# Fitting an antibody to a bacterial ArsR-type protein

A tryptophan sits on a strand of this target, just past a short glycine-lysine turn. Around it lie an arginine, several nonpolar side chains and a long loop carrying proline, histidine and aspartate. This patch of a bacterial HTH arsR-type domain-containing protein was the site for a ranked series of antibody Fv variants.

Target sequence: MNLLKINKVLANQTRLDILKWLKNPEKNFPPHQDIKHFDFGVCVNNIRDKSGLSQSTISLYMSTMENVKLVILTRVGKWSYYKRNEETIANYLAEISKQLI

Starting design: VH: EVQLVESGGGLVQPGGSLRLSCAASGFTSYVYSSNWVRQAPGKGLEWVGEIAIEGLTSTTHYAESVKGRFTISRDDSKNSLYLQMNSLKTEDTAVYYCAREYIENVPATGTYVSDFPWGQGTTVTVSS VL: DIVMTQTPLSLSVTPGQPASISCKSSQSVEDGMGFSLLNWVLQKPGQSPQRLIYEASNRDSGVPDRFSGSGSGTDFTLKISRVEAEDVGVYYCMQYLSKYTFGQGTKLEIK

All structures and outcomes here came from computation, and none was measured in an experiment. The prefixes H: and L: mark the antibody's heavy and light chains, and residues without a prefix belong to the target. Numbering runs sequentially along each chain, not by an antibody scheme. Each step was compared with the working design, the best so far, and its mutations were kept only if it ranked better.

## Step 1: L:Leu37→Arg

In CDR-L1, L:Leu37 rested against Lys78 in the target's turn. Changing it to arginine made the design rank worse. The arginine could not be placed with confidence, so its contacts are unknown, but a positive charge beside a lysine was a plausible source of trouble.

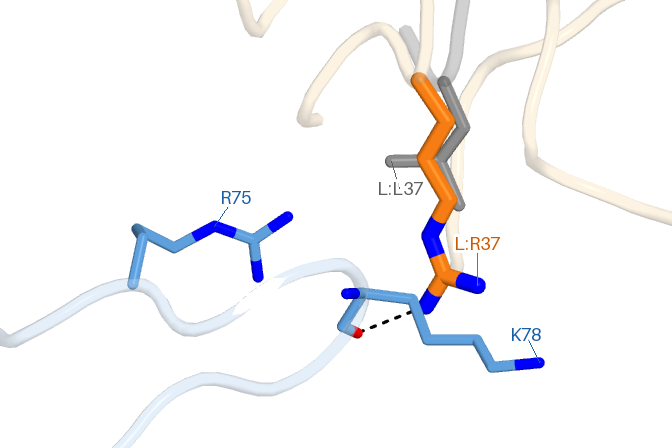
L:Leu37→Arg near Arg75 and Lys78, with the old side chain in gray, the new one in orange and target residues in blue. Each close-up shows one of several predicted models, with close polar atoms joined by dashes; the description keeps to bonds found in a majority of the models.

## Step 2: L:Phe35→Val

The ring of L:Phe35, also in CDR-L1, lay against Arg75. With valine there, the design ranked about the same. Valine still reached Arg75, and L:Glu55 added packing on that arginine, while the H:Arg74 salt bridge to Asp34 and the L:Tyr96 contact with Lys78 disappeared. A smaller nonpolar group seemed sufficient here.

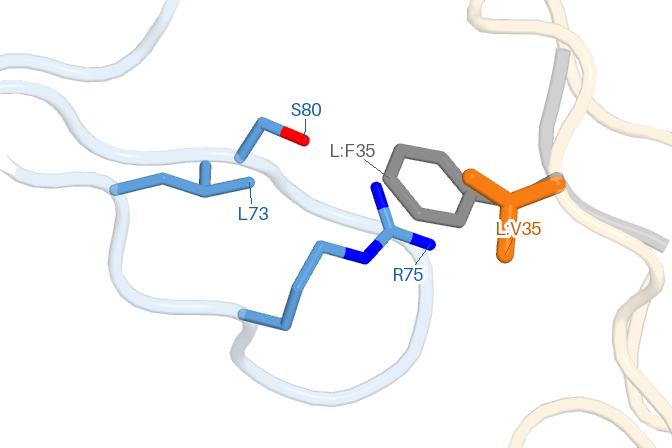
L:Phe35→Val with Leu73, Arg75 and Ser80.

## Step 3: H:Tyr32→His and H:Leu56→Tyr

H:Tyr32 in CDR-H1 touched Val76. H:Leu56 in CDR-H2 sat against Pro30, His32 and Asn46, with a hydrogen bond between its backbone and that of Gln33. Mutating both left the prediction essentially level.

The histidine touched Val76 and Trp79. The new tyrosine kept leucine's packing partners, added Pro31, and hydrogen-bonded to Asn46 and the Pro30 backbone, but lacked the Gln33 bond. Gains and losses may have offset each other.

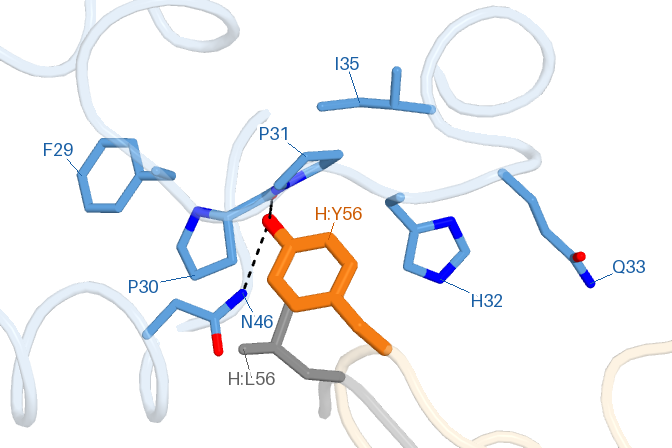
H:Leu56→Tyr among target residues including Pro30, Pro31, His32, Gln33 and Asn46.

## Step 4: H:Glu54→Ile

H:Glu54 in CDR-H2 leaned on the site's tryptophan, Trp79. Isoleucine in its place came out neither ahead nor behind. It also packed on Trp79, but the backbone hydrogen bonds from H:Ile53 to Trp79 and from H:Leu56 to Gln33 were lost, as was the H:Leu56 contact with His32. Any benefit of a greasier side chain may have been spent on unsettling its neighbors.

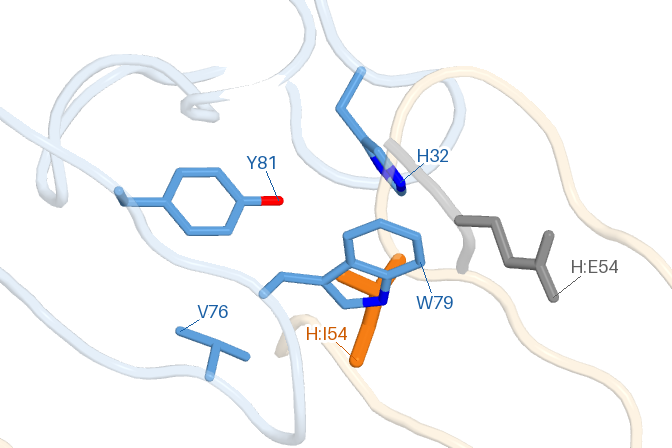
H:Glu54→Ile with His32, Val76, Trp79 and Tyr81, the old binder overlaid on the new pose.

## Step 5: H:Leu56→Asn and L:Gly32→Ser

This step replaced the leucine lying against Pro30, His32 and Asn46, along with a CDR-L1 glycine that only grazed Gln55 and Ser59. The ranking hardly moved.

Asparagine traded the leucine's packing for a hydrogen bond to Asn46 and preserved the backbone bond to Gln33. Serine settled against Gln55, and H:Glu101 gained contact with Val76. The new contacts apparently made up for the lost packing and no more.

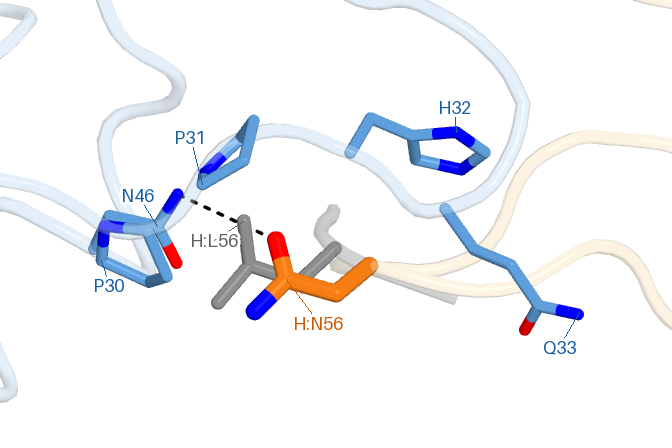
H:Leu56→Asn with Pro30, Pro31, His32, Gln33 and Asn46.

## Step 6: H:Ser58→Thr

H:Ser58 in CDR-H2 formed a hydrogen bond with Asp34. The threonine variant came out ahead in the prediction and became the working design.

Threonine kept that bond. Nearby, H:Ile53 gained packing on His32, and the H:Gly55 backbone hydrogen-bonded to the same histidine, although the framework residue H:Arg74 lost its salt bridge to Asp34. L:Glu55 also packed on Arg75, as it had without benefit in steps 2, 3 and 5. Threonine's branched side chain limits local motion, so it may have steadied CDR-H2 against the target's loop.

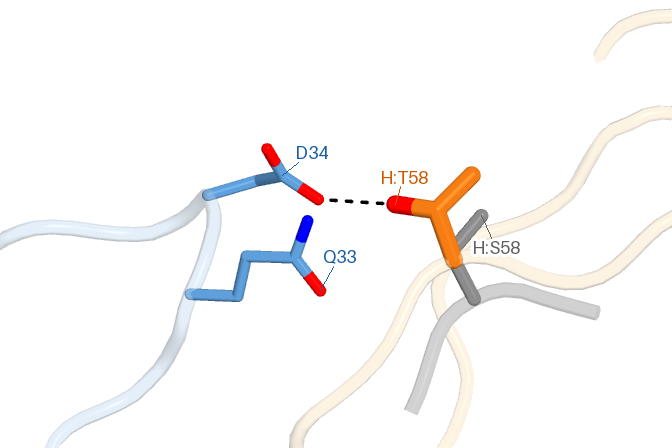
H:Ser58→Thr beside Gln33 and Asp34.

## Step 7: H:Glu101→Ile and L:Gly32→Ala

In the new working design, H:Glu101 of CDR-H3 touched Val76 and hydrogen-bonded to the Gly77 backbone, while L:Gly32 just brushed Gln55 and Ser59. The double mutant ranked on a par with it.

Isoleucine, whose side chain cannot hydrogen-bond, made only glancing contact with Val76 and Gly77. Alanine met Gln55 and formed a backbone hydrogen bond to Ser59. A loss on one chain may have cancelled a gain on the other, though neither mutation was tested alone.

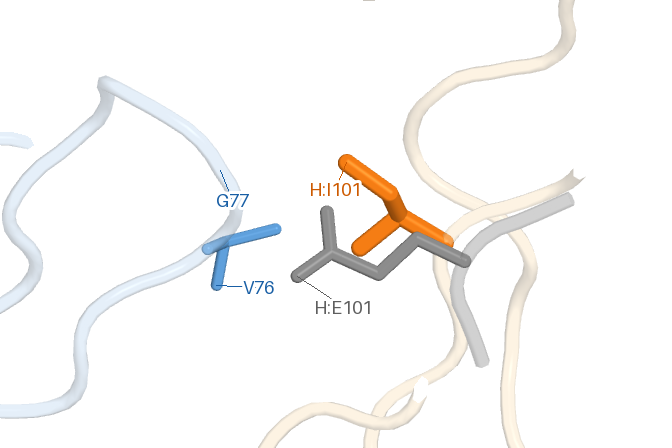
H:Glu101→Ile next to Val76 and Gly77.

## Step 8: H:Leu56→Asn

H:Leu56, now packed against Pro30 and Asn46, became asparagine without an accompanying mutation. The modelled interface was about as good as before. Asparagine retained the Pro30 contact and the backbone bond to Gln33, and it hydrogen-bonded to Asn46. That target residue appeared to accept a polar partner as readily as a nonpolar one.

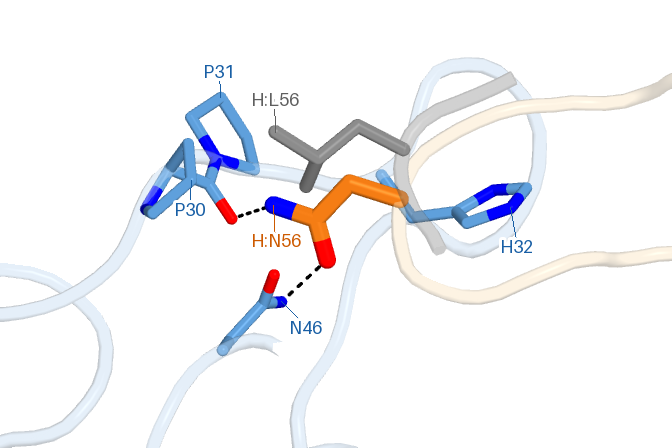
H:Leu56→Asn with Pro30, Pro31, His32 and Asn46.

## Step 9: H:Ile53→Tyr

H:Ile53 in CDR-H2 nestled against His32 and Ile35. Swapping in tyrosine made no appreciable difference to the ranking. It kept both contacts, added Asp34 and made a backbone hydrogen bond to Trp79. Elsewhere, the H:Gly110 backbone gained a bond to Lys83 while H:Gly55 lost its bond to His32. There seemed to be room for a ring, but little reward for one.

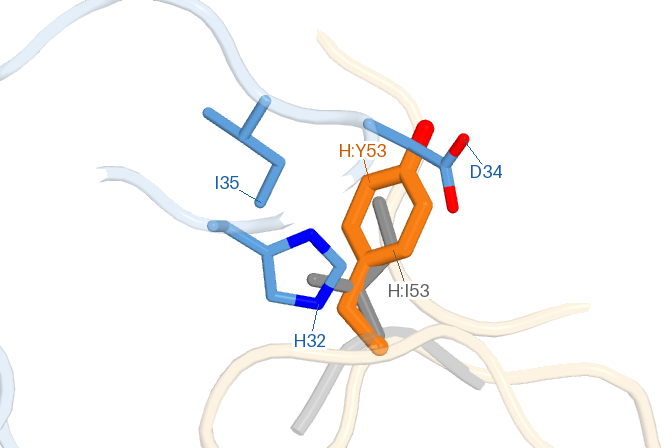
H:Ile53→Tyr alongside His32, Asp34 and Ile35.

## Step 10: H:Leu56→Val

The leucine touching Pro30 and Asn46 was shortened to valine, and the result was roughly a tie. Valine no longer reached Asn46 but held on to Pro30 and the backbone bond with Gln33. Together with the tyrosine and asparagine variants, this suggested that side-chain identity mattered little here.

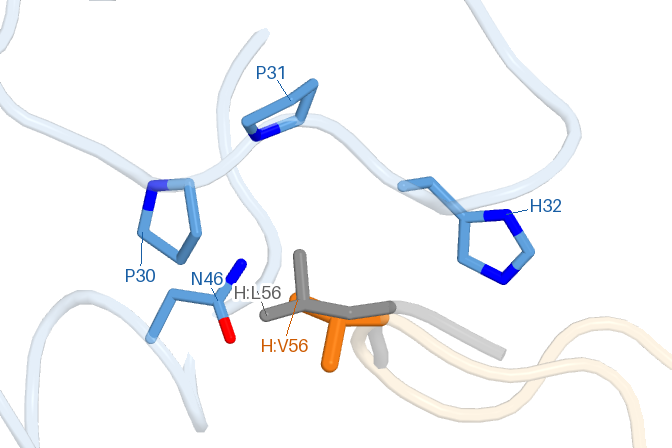
H:Leu56→Val with Pro30, Pro31, His32 and Asn46.

## Step 11: L:Phe35→Gln

Glutamine replaced the phenylalanine that covered Arg75, and the modelled interface deteriorated. The new side chain scarcely reached the arginine. The backbone bonds of H:Gly110 and H:Gly55 changed too, but just as they had without penalty in step 9. Since valine had been tolerated, the likelier cause was the loss of a nonpolar surface against Arg75.

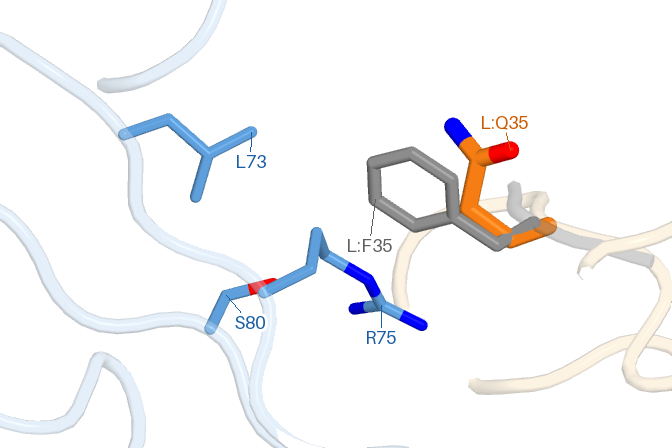
L:Phe35→Gln with Leu73, Arg75 and Ser80.

## Step 12: H:Tyr112→Ile

H:Tyr112 in CDR-H3 lay against Asp39 and Phe40. With isoleucine, the prediction held about steady. The side chain stayed on Phe40 and exchanged Asp39 for Thr74, while L:Glu55 lost its packing on Arg75. Hydrophobic contact with Phe40, which both residues supplied, was probably this position's main job.

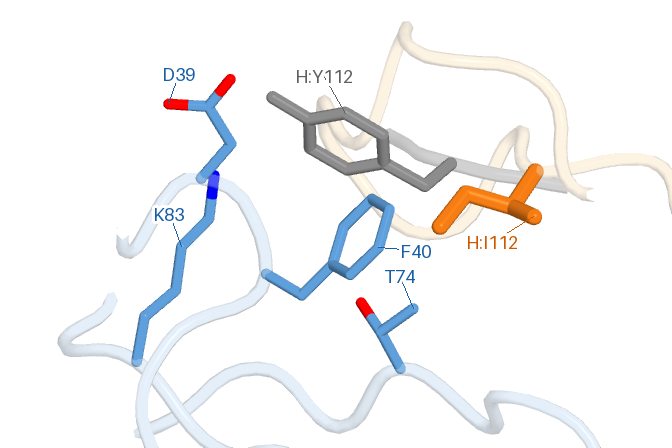
H:Tyr112→Ile near Asp39, Phe40, Thr74 and Lys83.

## Step 13: H:Gly55→Pro

H:Gly55 in CDR-H2 met the target through a backbone hydrogen bond to His32. With proline there, the design ranked far better, and the mutation joined H:Thr58 in the working design.

The proline ring packed against Cys43 and Trp79, and the H:Glu54 backbone took over the bond to His32. H:Tyr32 left Ile35 and Phe40 to touch Gly77 and hydrogen-bond to its backbone, while H:Glu101 lost its own bond there. Proline probably filled a nonpolar space that glycine had left empty, and it may also have stiffened the loop in a suitable shape.

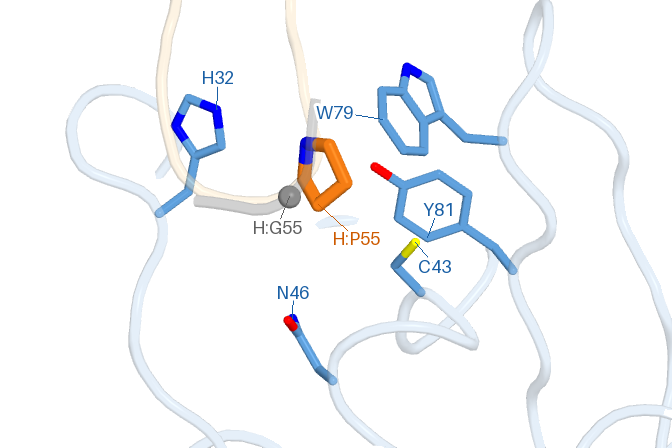
H:Gly55→Pro with His32, Cys43, Asn46, Trp79 and Tyr81.

## Step 14: H:Pro55→Ala

The proline resting on Cys43 and Trp79 was next changed to alanine. This variant came out behind in the prediction, so proline stayed.

Alanine only skimmed His32, Cys43 and Asn45, and the contacts of H:Tyr32 and H:Glu101 reverted to their earlier pattern. A methyl group apparently could not stand in for the ring, although the comparison did not separate proline's packing from its rigidity.

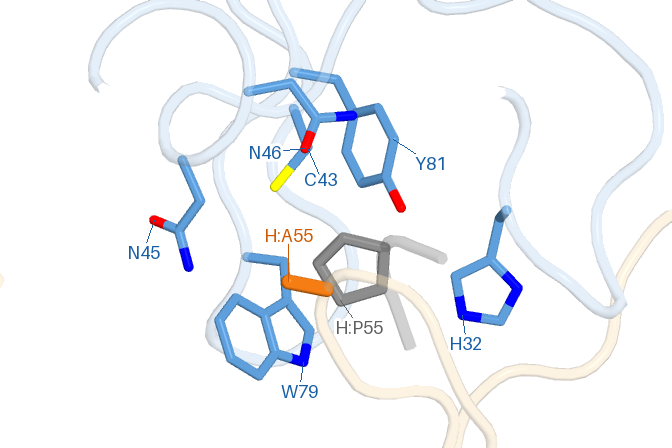
H:Pro55→Ala with His32, Cys43, Asn45, Asn46, Trp79 and Tyr81.

## Step 15: H:Asp115→Gly and L:Asp31→Asn

H:Asp115 in CDR-H3 had no consistent contact with the target, whereas L:Asp31 in CDR-L1 formed a salt bridge with Arg75. With both replaced, the modelled interface improved, and the pair was carried forward.

Asparagine gave up the salt bridge and hydrogen-bonded to the Lys78 backbone, leaving Arg75 still paired with L:Glu55. The glycine made no lasting contact either. Elsewhere, H:Tyr30 gained Val76 and L:Tyr96 lost Lys78. The amide may have suited the target's turn, or glycine may have relaxed CDR-H3, but neither mutation could be credited alone.

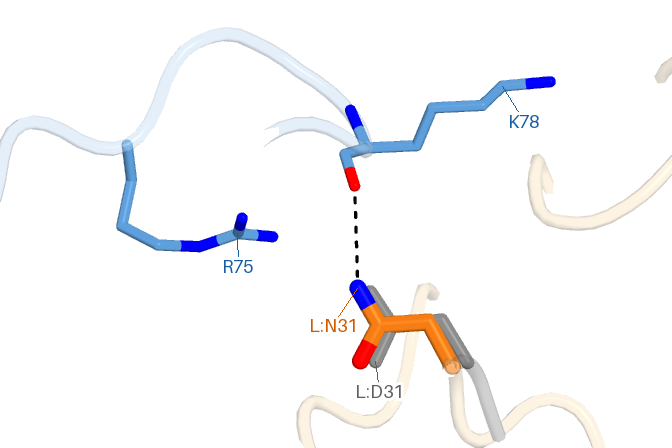
L:Asp31→Asn beside Arg75 and Lys78.

## The resulting design

The best design overall carried H:Gly55→Pro, H:Ser58→Thr, H:Asp115→Gly and L:Asp31→Asn. It ranked far better than the start, and its interface was predicted with confidence.

Final design: VH: EVQLVESGGGLVQPGGSLRLSCAASGFTSYVYSSNWVRQAPGKGLEWVGEIAIEPLTTTTHYAESVKGRFTISRDDSKNSLYLQMNSLKTEDTAVYYCAREYIENVPATGTYVSGFPWGQGTTVTVSS VL: DIVMTQTPLSLSVTPGQPASISCKSSQSVENGMGFSLLNWVLQKPGQSPQRLIYEASNRDSGVPDRFSGSGSGTDFTLKISRVEAEDVGVYYCMQYLSKYTFGQGTKLEIK

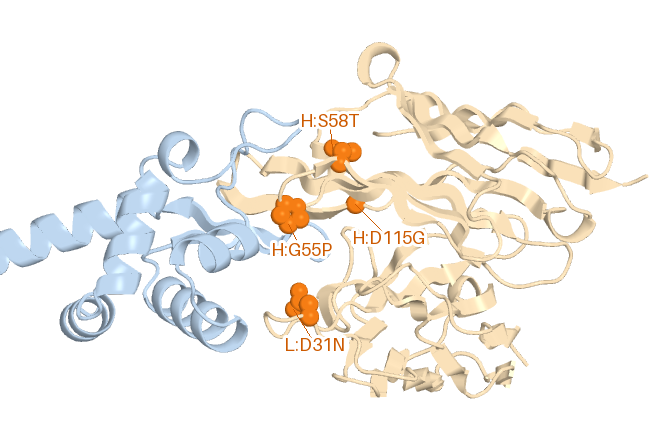
The whole final complex, with the target in pale blue, the binder in pale orange and side chains that differ from the start as orange spheres.

## What this target wants from a binder

The predictions favored a firm CDR-H2 fitted between Trp79 and the loop around His32. The clearest preference was for H:Pro55, which lay against Cys43, Asn45 and Trp79 in the final model. H:Thr58 was preferred to serine as the partner of Asp34, and backbone hydrogen bonds tied the loop to His32 and Gln33. Nearby, H:Tyr30, H:Tyr32, H:Ile103 and H:Tyr112 together covered Phe40 and Val76 with aromatic and aliphatic side chains.

On the light chain, the favored arrangement put a nonpolar residue at L:35 against Arg75, the acidic L:Glu55 in a salt bridge with it, and L:Leu37 against Lys78. L:Met33 contacted Val44, Ser59 and Tyr82 but was never varied, and L:Asn31 was supported only in combination with H:Gly115.

The choices to avoid, by these predictions, were arginine at L:37, glutamine at L:35, and glycine or alanine at H:55. Positions H:53, H:54, H:56 and H:112 tolerated the replacements tried without gaining from them, even where a larger side chain touched more of the target.